The target was a winged helix-turn-helix domain-containing protein from Aeromonas.

Target sequence: MDPDHAPHLHAFGRFVLDSKQLTLTRSQDGNPTSVRVSAAEARLLHFFLTHAGCLHSKETLLAIGWDGRPVSASSLPVAIANLRRYLDTPEQEAVIRTLPRQGYLLMLSPAAMQAIPTTSPPP

Starting nanobody, numbered sequentially along the chain: QVQLVESGGGLVQAGGSLRLSCAASRSNFIIWIMGWYRQAPGKQRELVADILRGGTTRYADSVKGRFTIARDNAKNTAYLQMNSLKPEDTAVYYCNALILPGGVENLWGQGTQVTVSS

Computed backbone of the complex, before any changes:
């Protein structure tokens, strides 16, 4: 029995975020493809996944994505645009919404809301 | 190492049924997605059906209502019930699994021939 699992792997729907390798893999047509993501993009997506459906202010997301370091005004919008591009599939399992003047939230389809089991590995 | 063991293919007359099975040979990992893809001669491989660990399914339009995918997570096995088979379903069917942990791994079976005669 291997008690360790892969806490850096975050599966949602047909996507897997690897927060250690900084990749987002999507499985389509039996050909999983991976894109390289920035550290900020990975932090933001992981935060969205653990708080799906919740509205997050721009200030919160800036703190999460860049570890509180000052960044340009365009850093967050650019990161959001990139994540939207990576997540754009016909299933629309994960969609980032902008609420003007309020911030962003991640909407997950029911299929994408299923989490990796945490109680025990397969026998 | 992990292998996918496939069974259930063969020759069947149009209108008939077949049931494919795919089992993973080891159990110290999580199979996130299991499913089947098929490839007919001269065509690109296409999704037939897949099923997430939590039970959510996806089907190609060409098989909806005729094929049913299910999985038994305790046995690391998926099943594809294929009913009302048509000659255009003739193809090599490949089991596919997306495995966690140890990174993101994509496993393929060796394929099984399904032939539907008219």
């Amino acid at each position: 029995m291997d008690p360790d699992h892969a806490p850096h792997l975050h599966a949602f729907g047909r996507f897997v975020l690897d927060s250690k390798q900084l990749t987002l893999t999507r499985s389509q047509d039996g050909n999983p493809t991976s894109v390289r993501v920035s550290a900020a993009e990975a932090r933001l997506l992981h935060f969205f996944l653990t708080h799906a459906g919740c509205l997050h202010s721009k200030e919160t997301l800036l703190a999460i994505g860049w570890d509180g370091r000052p960044v340009s005004a365009s850093s967050l919008p650019v990161a959001i645009a990139n994540l939207r591009r990576y997540l754009d599939t016909p299933e629309q399992e994960a969609v980032i919404r902008t609420l003007p003047r309020q911030g962003y939230l991640l909407m997950l389809s029911p299929a994408a809301m299923q989490a990796i089991p945490t109680t025990s590995p397969p026998p | 190492q992990v292998q996918l063991v496939e069974s259930g293919g063969g020759l069947v007359q149009a209108g008939g049924s077949l049931r494919l099975s795919c089992a993973a040979s080891r159990s110290n990992f999580i199979i996130w997605i299991m499913g089947w893809y098929r490839q007919a001669p001269g065509k690109q491989r296409e999704l037939v059906a897949d099923i997430l660990r939590g039970g959510t399914t996806r089907y190609a339009d060409s098989v909806k209502g005729r094929f049913t995918i299910a999985r038994d997570n305790a046995k690391n096995t998926a099943y594809l019930q294929m009913n009302s088979l048509k000659p255009e379903d003739t193809a090599v069917y490949y089991c596919n699994a997306l495995i966690l942990p140890g990174g993101v791994e994509n496993l393929w079976g060796q394929g099984t021939q399904v032939t539907v005669s008219s």

Every structure and outcome here reflects a computed view of the interface, not a laboratory measurement.

## Mutant 1: positions 52 and 54

Applied to the starting nanobody, the first parent, Leu52 to Phe and Gly54 to Arg were predicted to strongly disfavor binding. In CDR2, Leu52 had rested against target Gly13 and Arg14, while the Gly54 backbone hydrogen-bonded to target Gln114. The mutant could not be placed reliably, so crowding by the larger side chains was only a possible cause.

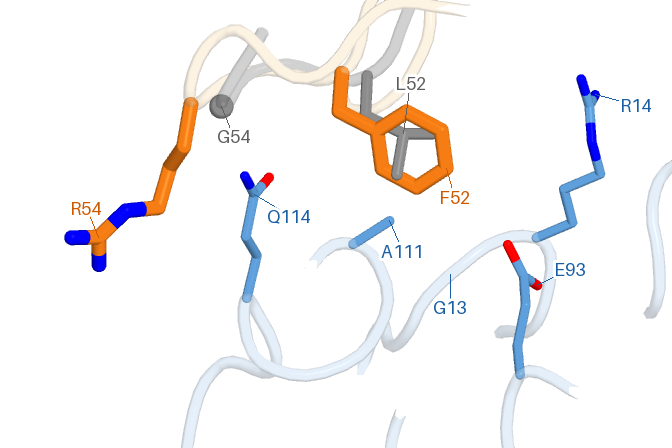
Leu52 to Phe and Gly54 to Arg near target Gly13, Arg14 and Gln114, with old side chains gray, new ones orange and target residues blue. In every panel, a dashed line is a polar contact in that particular model; the description keeps to bonds found in a majority of the models.

## Mutant 2: positions 50 and 58

With Asp50 to Phe and Arg58 to Ser, the modelled interaction was severely undermined. These CDR2 residues had formed salt bridges, Asp50 with target Arg14 and Arg58 with target Glu91. No dependable pose emerged, plausibly because neither replacement carried a charge.

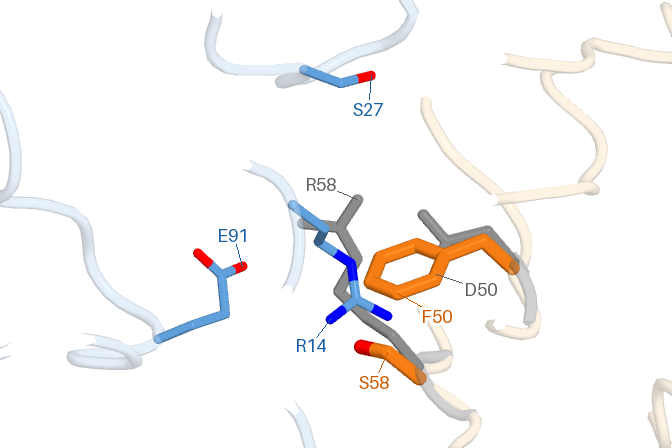
Asp50 to Phe and Arg58 to Ser, overlaid on the parent's pose, near target Arg14 and Glu91.

## Mutant 3: positions 52 and 58

Introducing Leu52 to Asp and Arg58 to Asn lowered predicted binding. The mutant's placement was uncertain, but aspartate would poorly mimic leucine's nonpolar contact with target Gly13 and Arg14, and neutral asparagine could not keep the salt bridge to target Glu91.

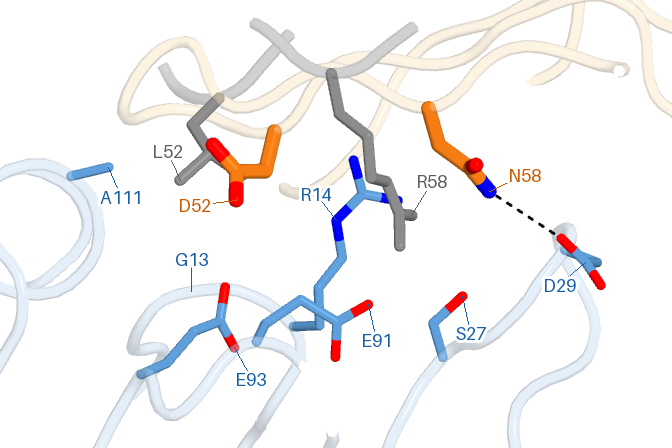
Leu52 to Asp and Arg58 to Asn near target Gly13, Arg14 and Glu91.

## Mutant 4: positions 55 and 104

After Gly55 to Leu and Val104 to Ser, the modelled interface was about as stable as before, and the parent was retained. Position 55 only grazed target Gln114 either way. In CDR3, serine traded valine's contacts with target Val16 and Thr25 for Pro32. Meanwhile, binder Trp32 left target Ala11 and gained Arg14, Phe15 and Val16, so losses and gains may have balanced.

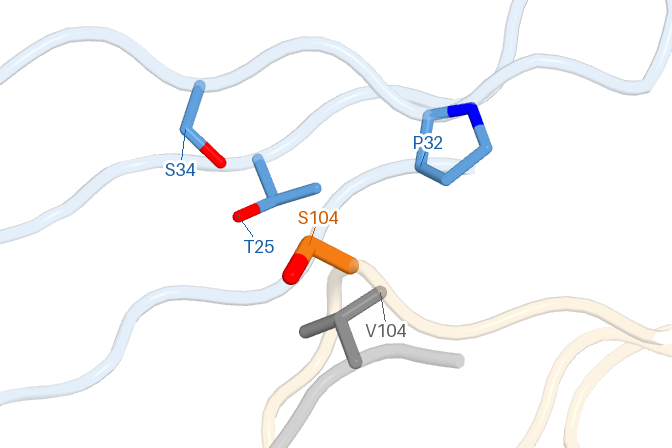
Val104 to Ser near target Thr25 and Pro32, with the parent overlaid on the mutant's pose.

## Mutant 5: positions 27 and 50

The mutant carrying Ser27 to Trp and Asp50 to Val lost much of its predicted affinity. Binder Ser27, in CDR1, had merely brushed target Pro123, whereas Asp50 had paired with target Arg14. The missing charge seemed the likelier cause, although there was no trustworthy pose to inspect.

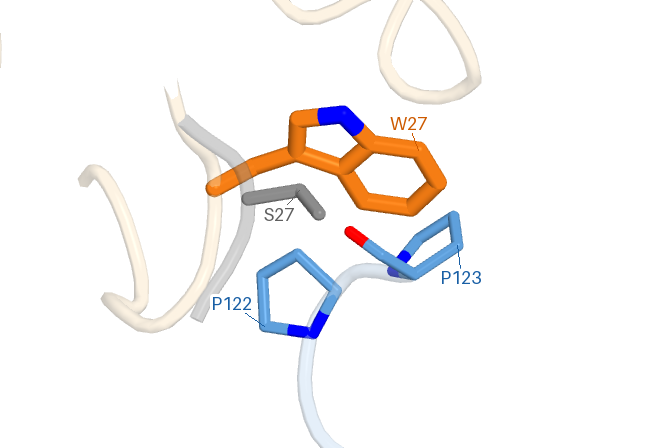
Ser27 to Trp, overlaid on the parent's pose, beside target Pro122 and Pro123.

## Mutant 6: positions 56 and 102

Applied to the parent, Thr56 to Gly and Gly102 to Thr were predicted to favor binding, and both were carried into a new parent. Removing the CDR2 threonine gave up packing against target Ala111 and a hydrogen bond to target Gln114, which also lost its bond to binder Gly54. Thr102, in CDR3, made no lasting contact.

Binder Trp32, however, gained packing against target Arg14, Phe15 and Val16. A smaller, more flexible residue at 56 may have let the nanobody settle better, but neither mutation was tested alone, and similar Trp32 gains had brought no net benefit in mutant 4.

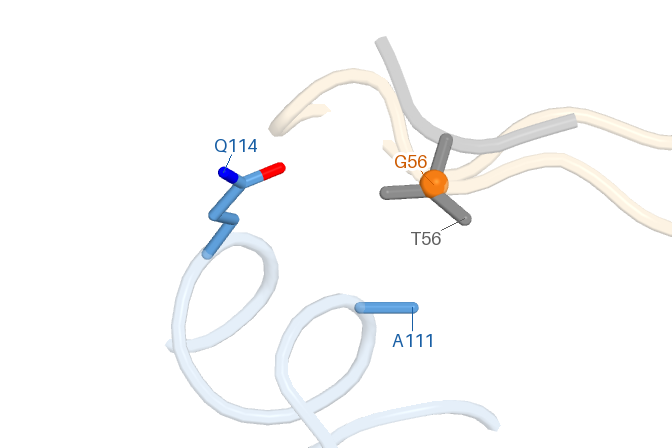
Thr56 to Gly beside target Ala111 and Gln114.

## Mutant 7: positions 98 and 104

Due to Leu98 to Tyr and Val104 to Ile, both in CDR3, the computed interaction was weakened. Tyr98 added a hydrogen bond to target Ser27 and reached target Pro32, which position 104 no longer contacted. Hydrogen bonds from binder Asn96 to target Gly30 and binder Asn106 to target Asn31 disappeared, perhaps outweighing the new one.

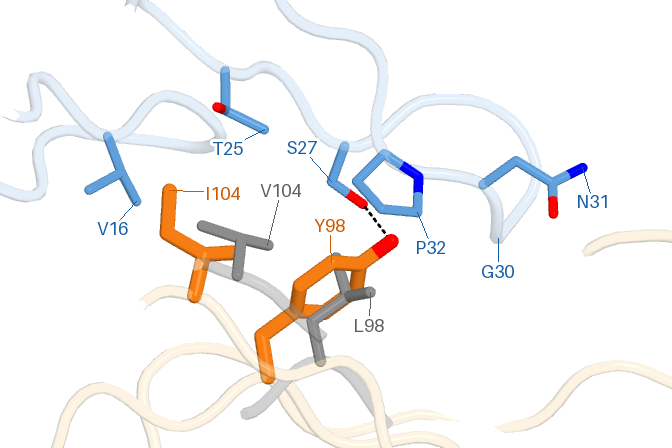
Leu98 to Tyr and Val104 to Ile among target Val16, Thr25, Ser27 and Pro32.

## Mutant 8: positions 28 and 54

Introducing Asn28 to Thr and Gly54 to Asp reduced predicted binding. Position 28, in CDR1, exchanged a faint contact with target Met1 for one with His5. Asp54 lost glycine's light touch on target Gln114 and Ala115, and the pose shifted. Such marginal contacts did not explain the result.

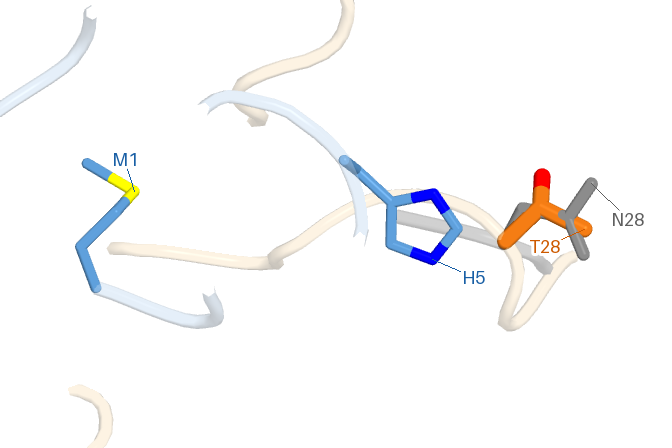
Asn28 to Thr near target Met1 and His5.

## Mutant 9: positions 56 and 98

After Gly56 to Ser and Leu98 to Ile, the modelled interface was less stable. Ser56 met target Ala111, Ile98 switched from target Ser27 to Pro32, and binder Arg58 gained a hydrogen bond to the backbone of target Gln28. The contacts offered no clear cause, though reduced flexibility at 56 or altered branching at 98 could have mattered.

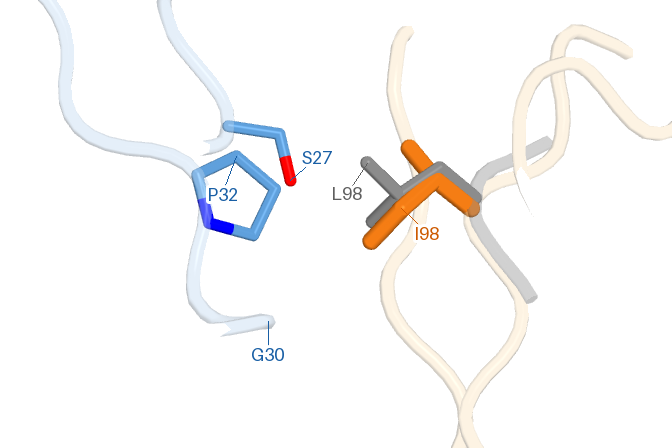
Leu98 to Ile near target Ser27, Gly30 and Pro32.

## Mutant 10: positions 32 and 54

The mutant with Trp32 to Arg and Gly54 to Ser fell sharply in predicted affinity. Trp32, in CDR1, had lain against target Arg14, Phe15 and Val16 while hydrogen-bonding to the Gly13 backbone. No reliable pose remained. Replacing a broad aromatic ring with a positive charge beside target Arg14 was a plausible cause, though Ser54 may have contributed.

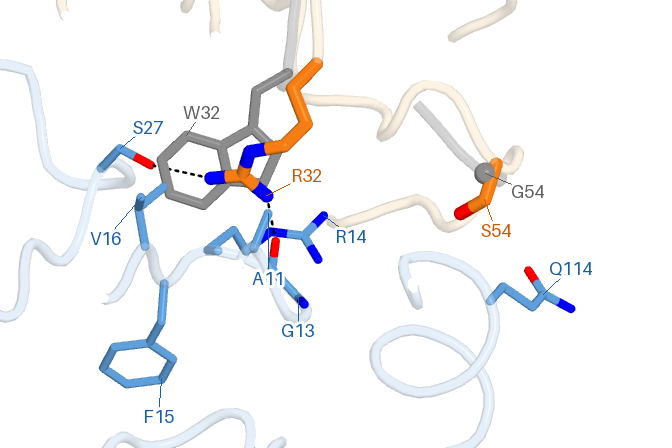
Trp32 to Arg and Gly54 to Ser near target Gly13, Arg14, Phe15, Val16 and Gln114.

## Mutant 11: positions 55 and 100

Applied to the parent, Gly55 to Asn and Leu100 to Thr were predicted to disfavor binding. Asn55 made no persistent contact, and the shorter, more polar Thr100 in CDR3 still skimmed target Leu9 and Val16 but missed Ala11. The cost may have been indirect, since binder Asn96 lost its hold on target Gly30 and binder Leu98 moved from target Ser27 to Pro32.

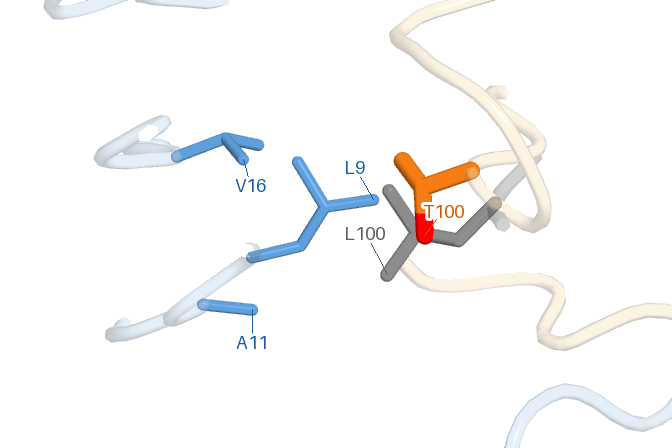
Leu100 to Thr near target Leu9, Ala11 and Val16.

## Mutant 12: positions 29 and 96

With Phe29 to His and Asn96 to Leu, the modelled interaction was undermined. Position 29, in CDR1, had no stable partner before or after. Leu96, in CDR3, still lay against target Gly30, but its nonpolar side chain could not reproduce asparagine's hydrogen bond to that backbone, a likely penalty. Binder Trp108 also lost its hydrogen bond to target Asn31, and binder Leu98 its contact with target Ser27.

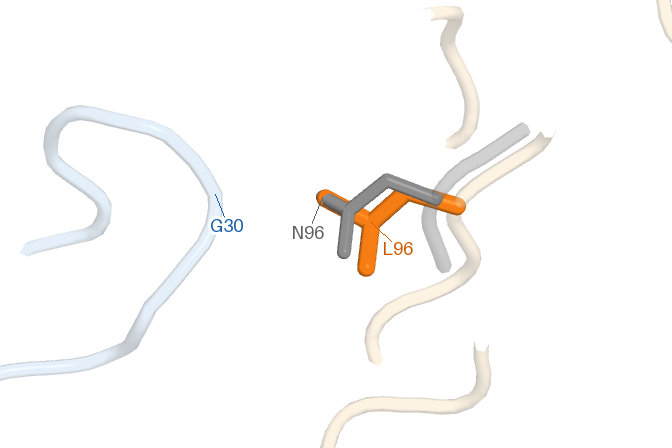
Asn96 to Leu beside target Gly30.

## Mutant 13: positions 29 and 50

Introducing Phe29 to Leu and Asp50 to Arg greatly lowered predicted binding. No convincing pose was found. Because Phe29 had lacked a steady contact, suspicion fell on position 50, where attraction to target Arg14 would have become repulsion.

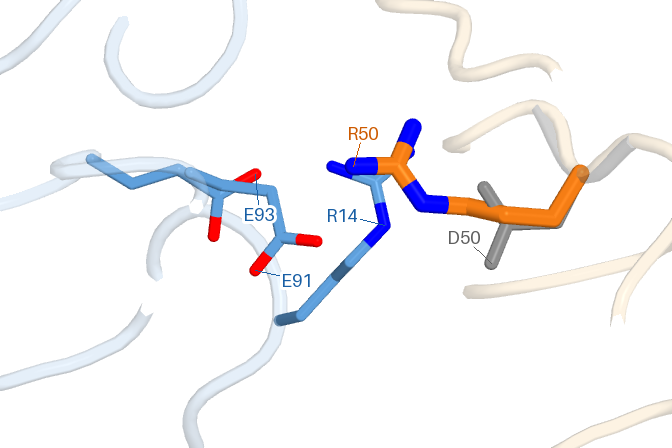
Asp50 to Arg, overlaid on the parent's pose, near target Arg14, Glu91 and Glu93.

## Mutant 14: positions 50 and 98

After Asp50 to Ser and Leu98 to Met, the computed interface was far less stable. Ser50 hydrogen-bonded to target Arg14, apparently a poor substitute for a salt bridge. Met98 spanned target Ser27 and Pro32, but binder Asn96 lost target Gly30 and binder Val104 lost target Pro32, so CDR3 may have shared the cost.

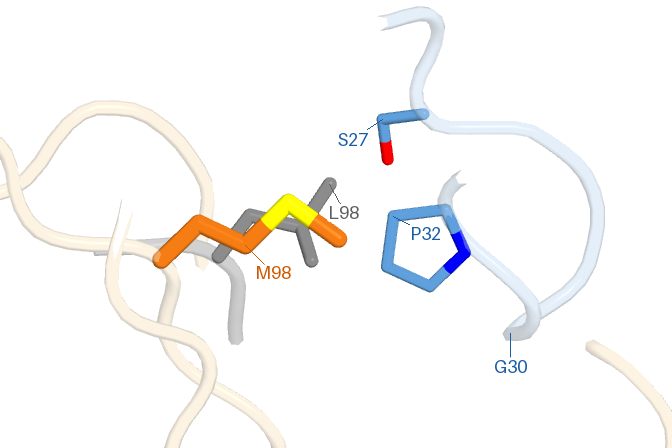
Leu98 to Met near target Ser27, Gly30 and Pro32.

## Mutant 15: positions 56 and 58

The mutant combining Gly56 to Trp and Arg58 to Leu lost predicted affinity. Trp56 leaned on target Pro110 and Ala111. Leu58 kept contact with target Arg14 and removed a like charge beside it, but gave up the salt bridge to target Glu91. That loss, along with binder Leu98 leaving target Ser27 and binder Trp108 losing its bond to target Asn31, seemingly outweighed the gains.

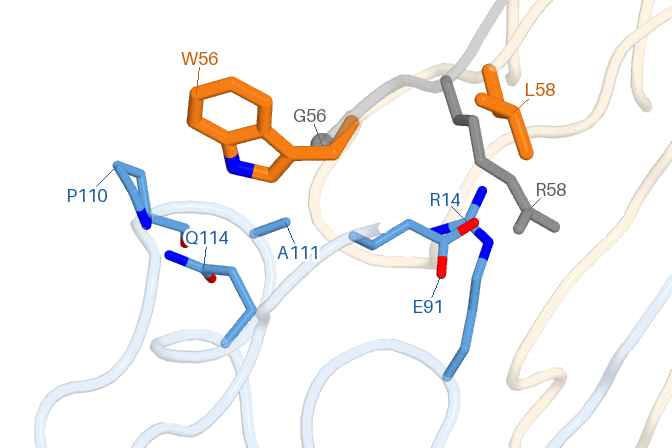
Gly56 to Trp and Arg58 to Leu near target Arg14, Glu91, Pro110 and Ala111.

## Mutant 16: positions 28 and 101

Applied to the parent, Asn28 to Gln and Pro101 to Ala were predicted to favor binding, and both were kept. Each only brushed the target's N-terminal region, Gln28 at target Asp4 instead of Met1, and Ala101 at target Ala6 and Leu9. The backbone of binder Thr102 gained a hydrogen bond to target His8, while binder Leu98 moved from target Ser27 to Pro32. Removing proline's rigid ring may have freed CDR3 to form that bond, although the two mutations were not separated.

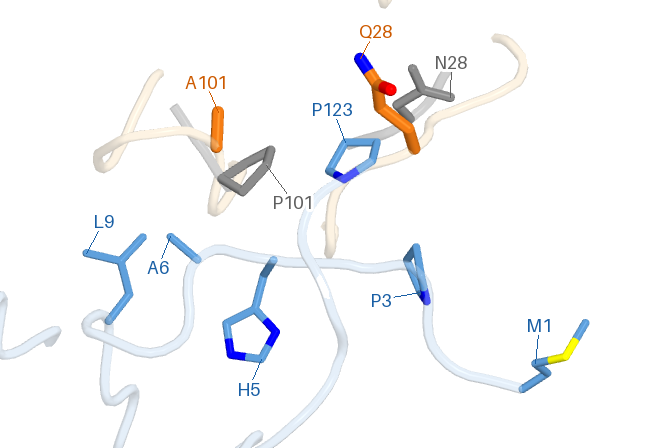
Asn28 to Gln and Pro101 to Ala near target Met1, His5, Ala6 and Leu9.

## What the predictions favored

Mutant 16 was the best design overall, with far better predicted binding than the start. It carried Asn28 to Gln, Thr56 to Gly, Pro101 to Ala and Gly102 to Thr.

Final sequence: QVQLVESGGGLVQAGGSLRLSCAASRSQFIIWIMGWYRQAPGKQRELVADILRGGGTRYADSVKGRFTIARDNAKNTAYLQMNSLKPEDTAVYYCNALILATGVENLWGQGTQVTVSS

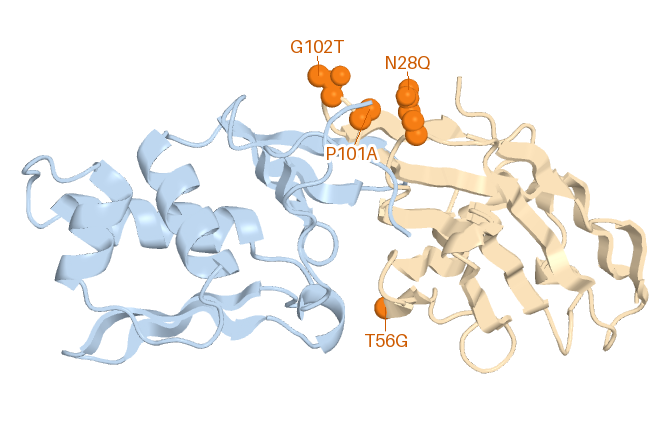
The final complex, with the target pale blue, the binder pale orange and side chains differing from the start as orange spheres.

Because mutations came in pairs, preferences at single positions remained inferences. The predictions favored a binder built around target Arg14, with an acidic Asp50 to pair with it, nonpolar Ile33 and Leu52 against it, and an aromatic Trp32 across target Gly13 to Val16. They also favored a positive Arg58 for target Glu91. Along target Asp29 to Pro32, binder Tyr37, Asn96, Asn106 and Trp108 supplied hydrogen bonds, while aliphatic Leu98, Leu100 and Val104 covered target Val16, Thr25 and Pro32.

The predictions argued against removing either salt bridge or the Trp32 ring, replacing binder Gly54 or Leu98, and disturbing the hydrogen bonds to target Gly30 and Asn31. They favored keeping that core and adjusting its edges, in combinations that placed a small glycine at binder position 56 and alanine at 101.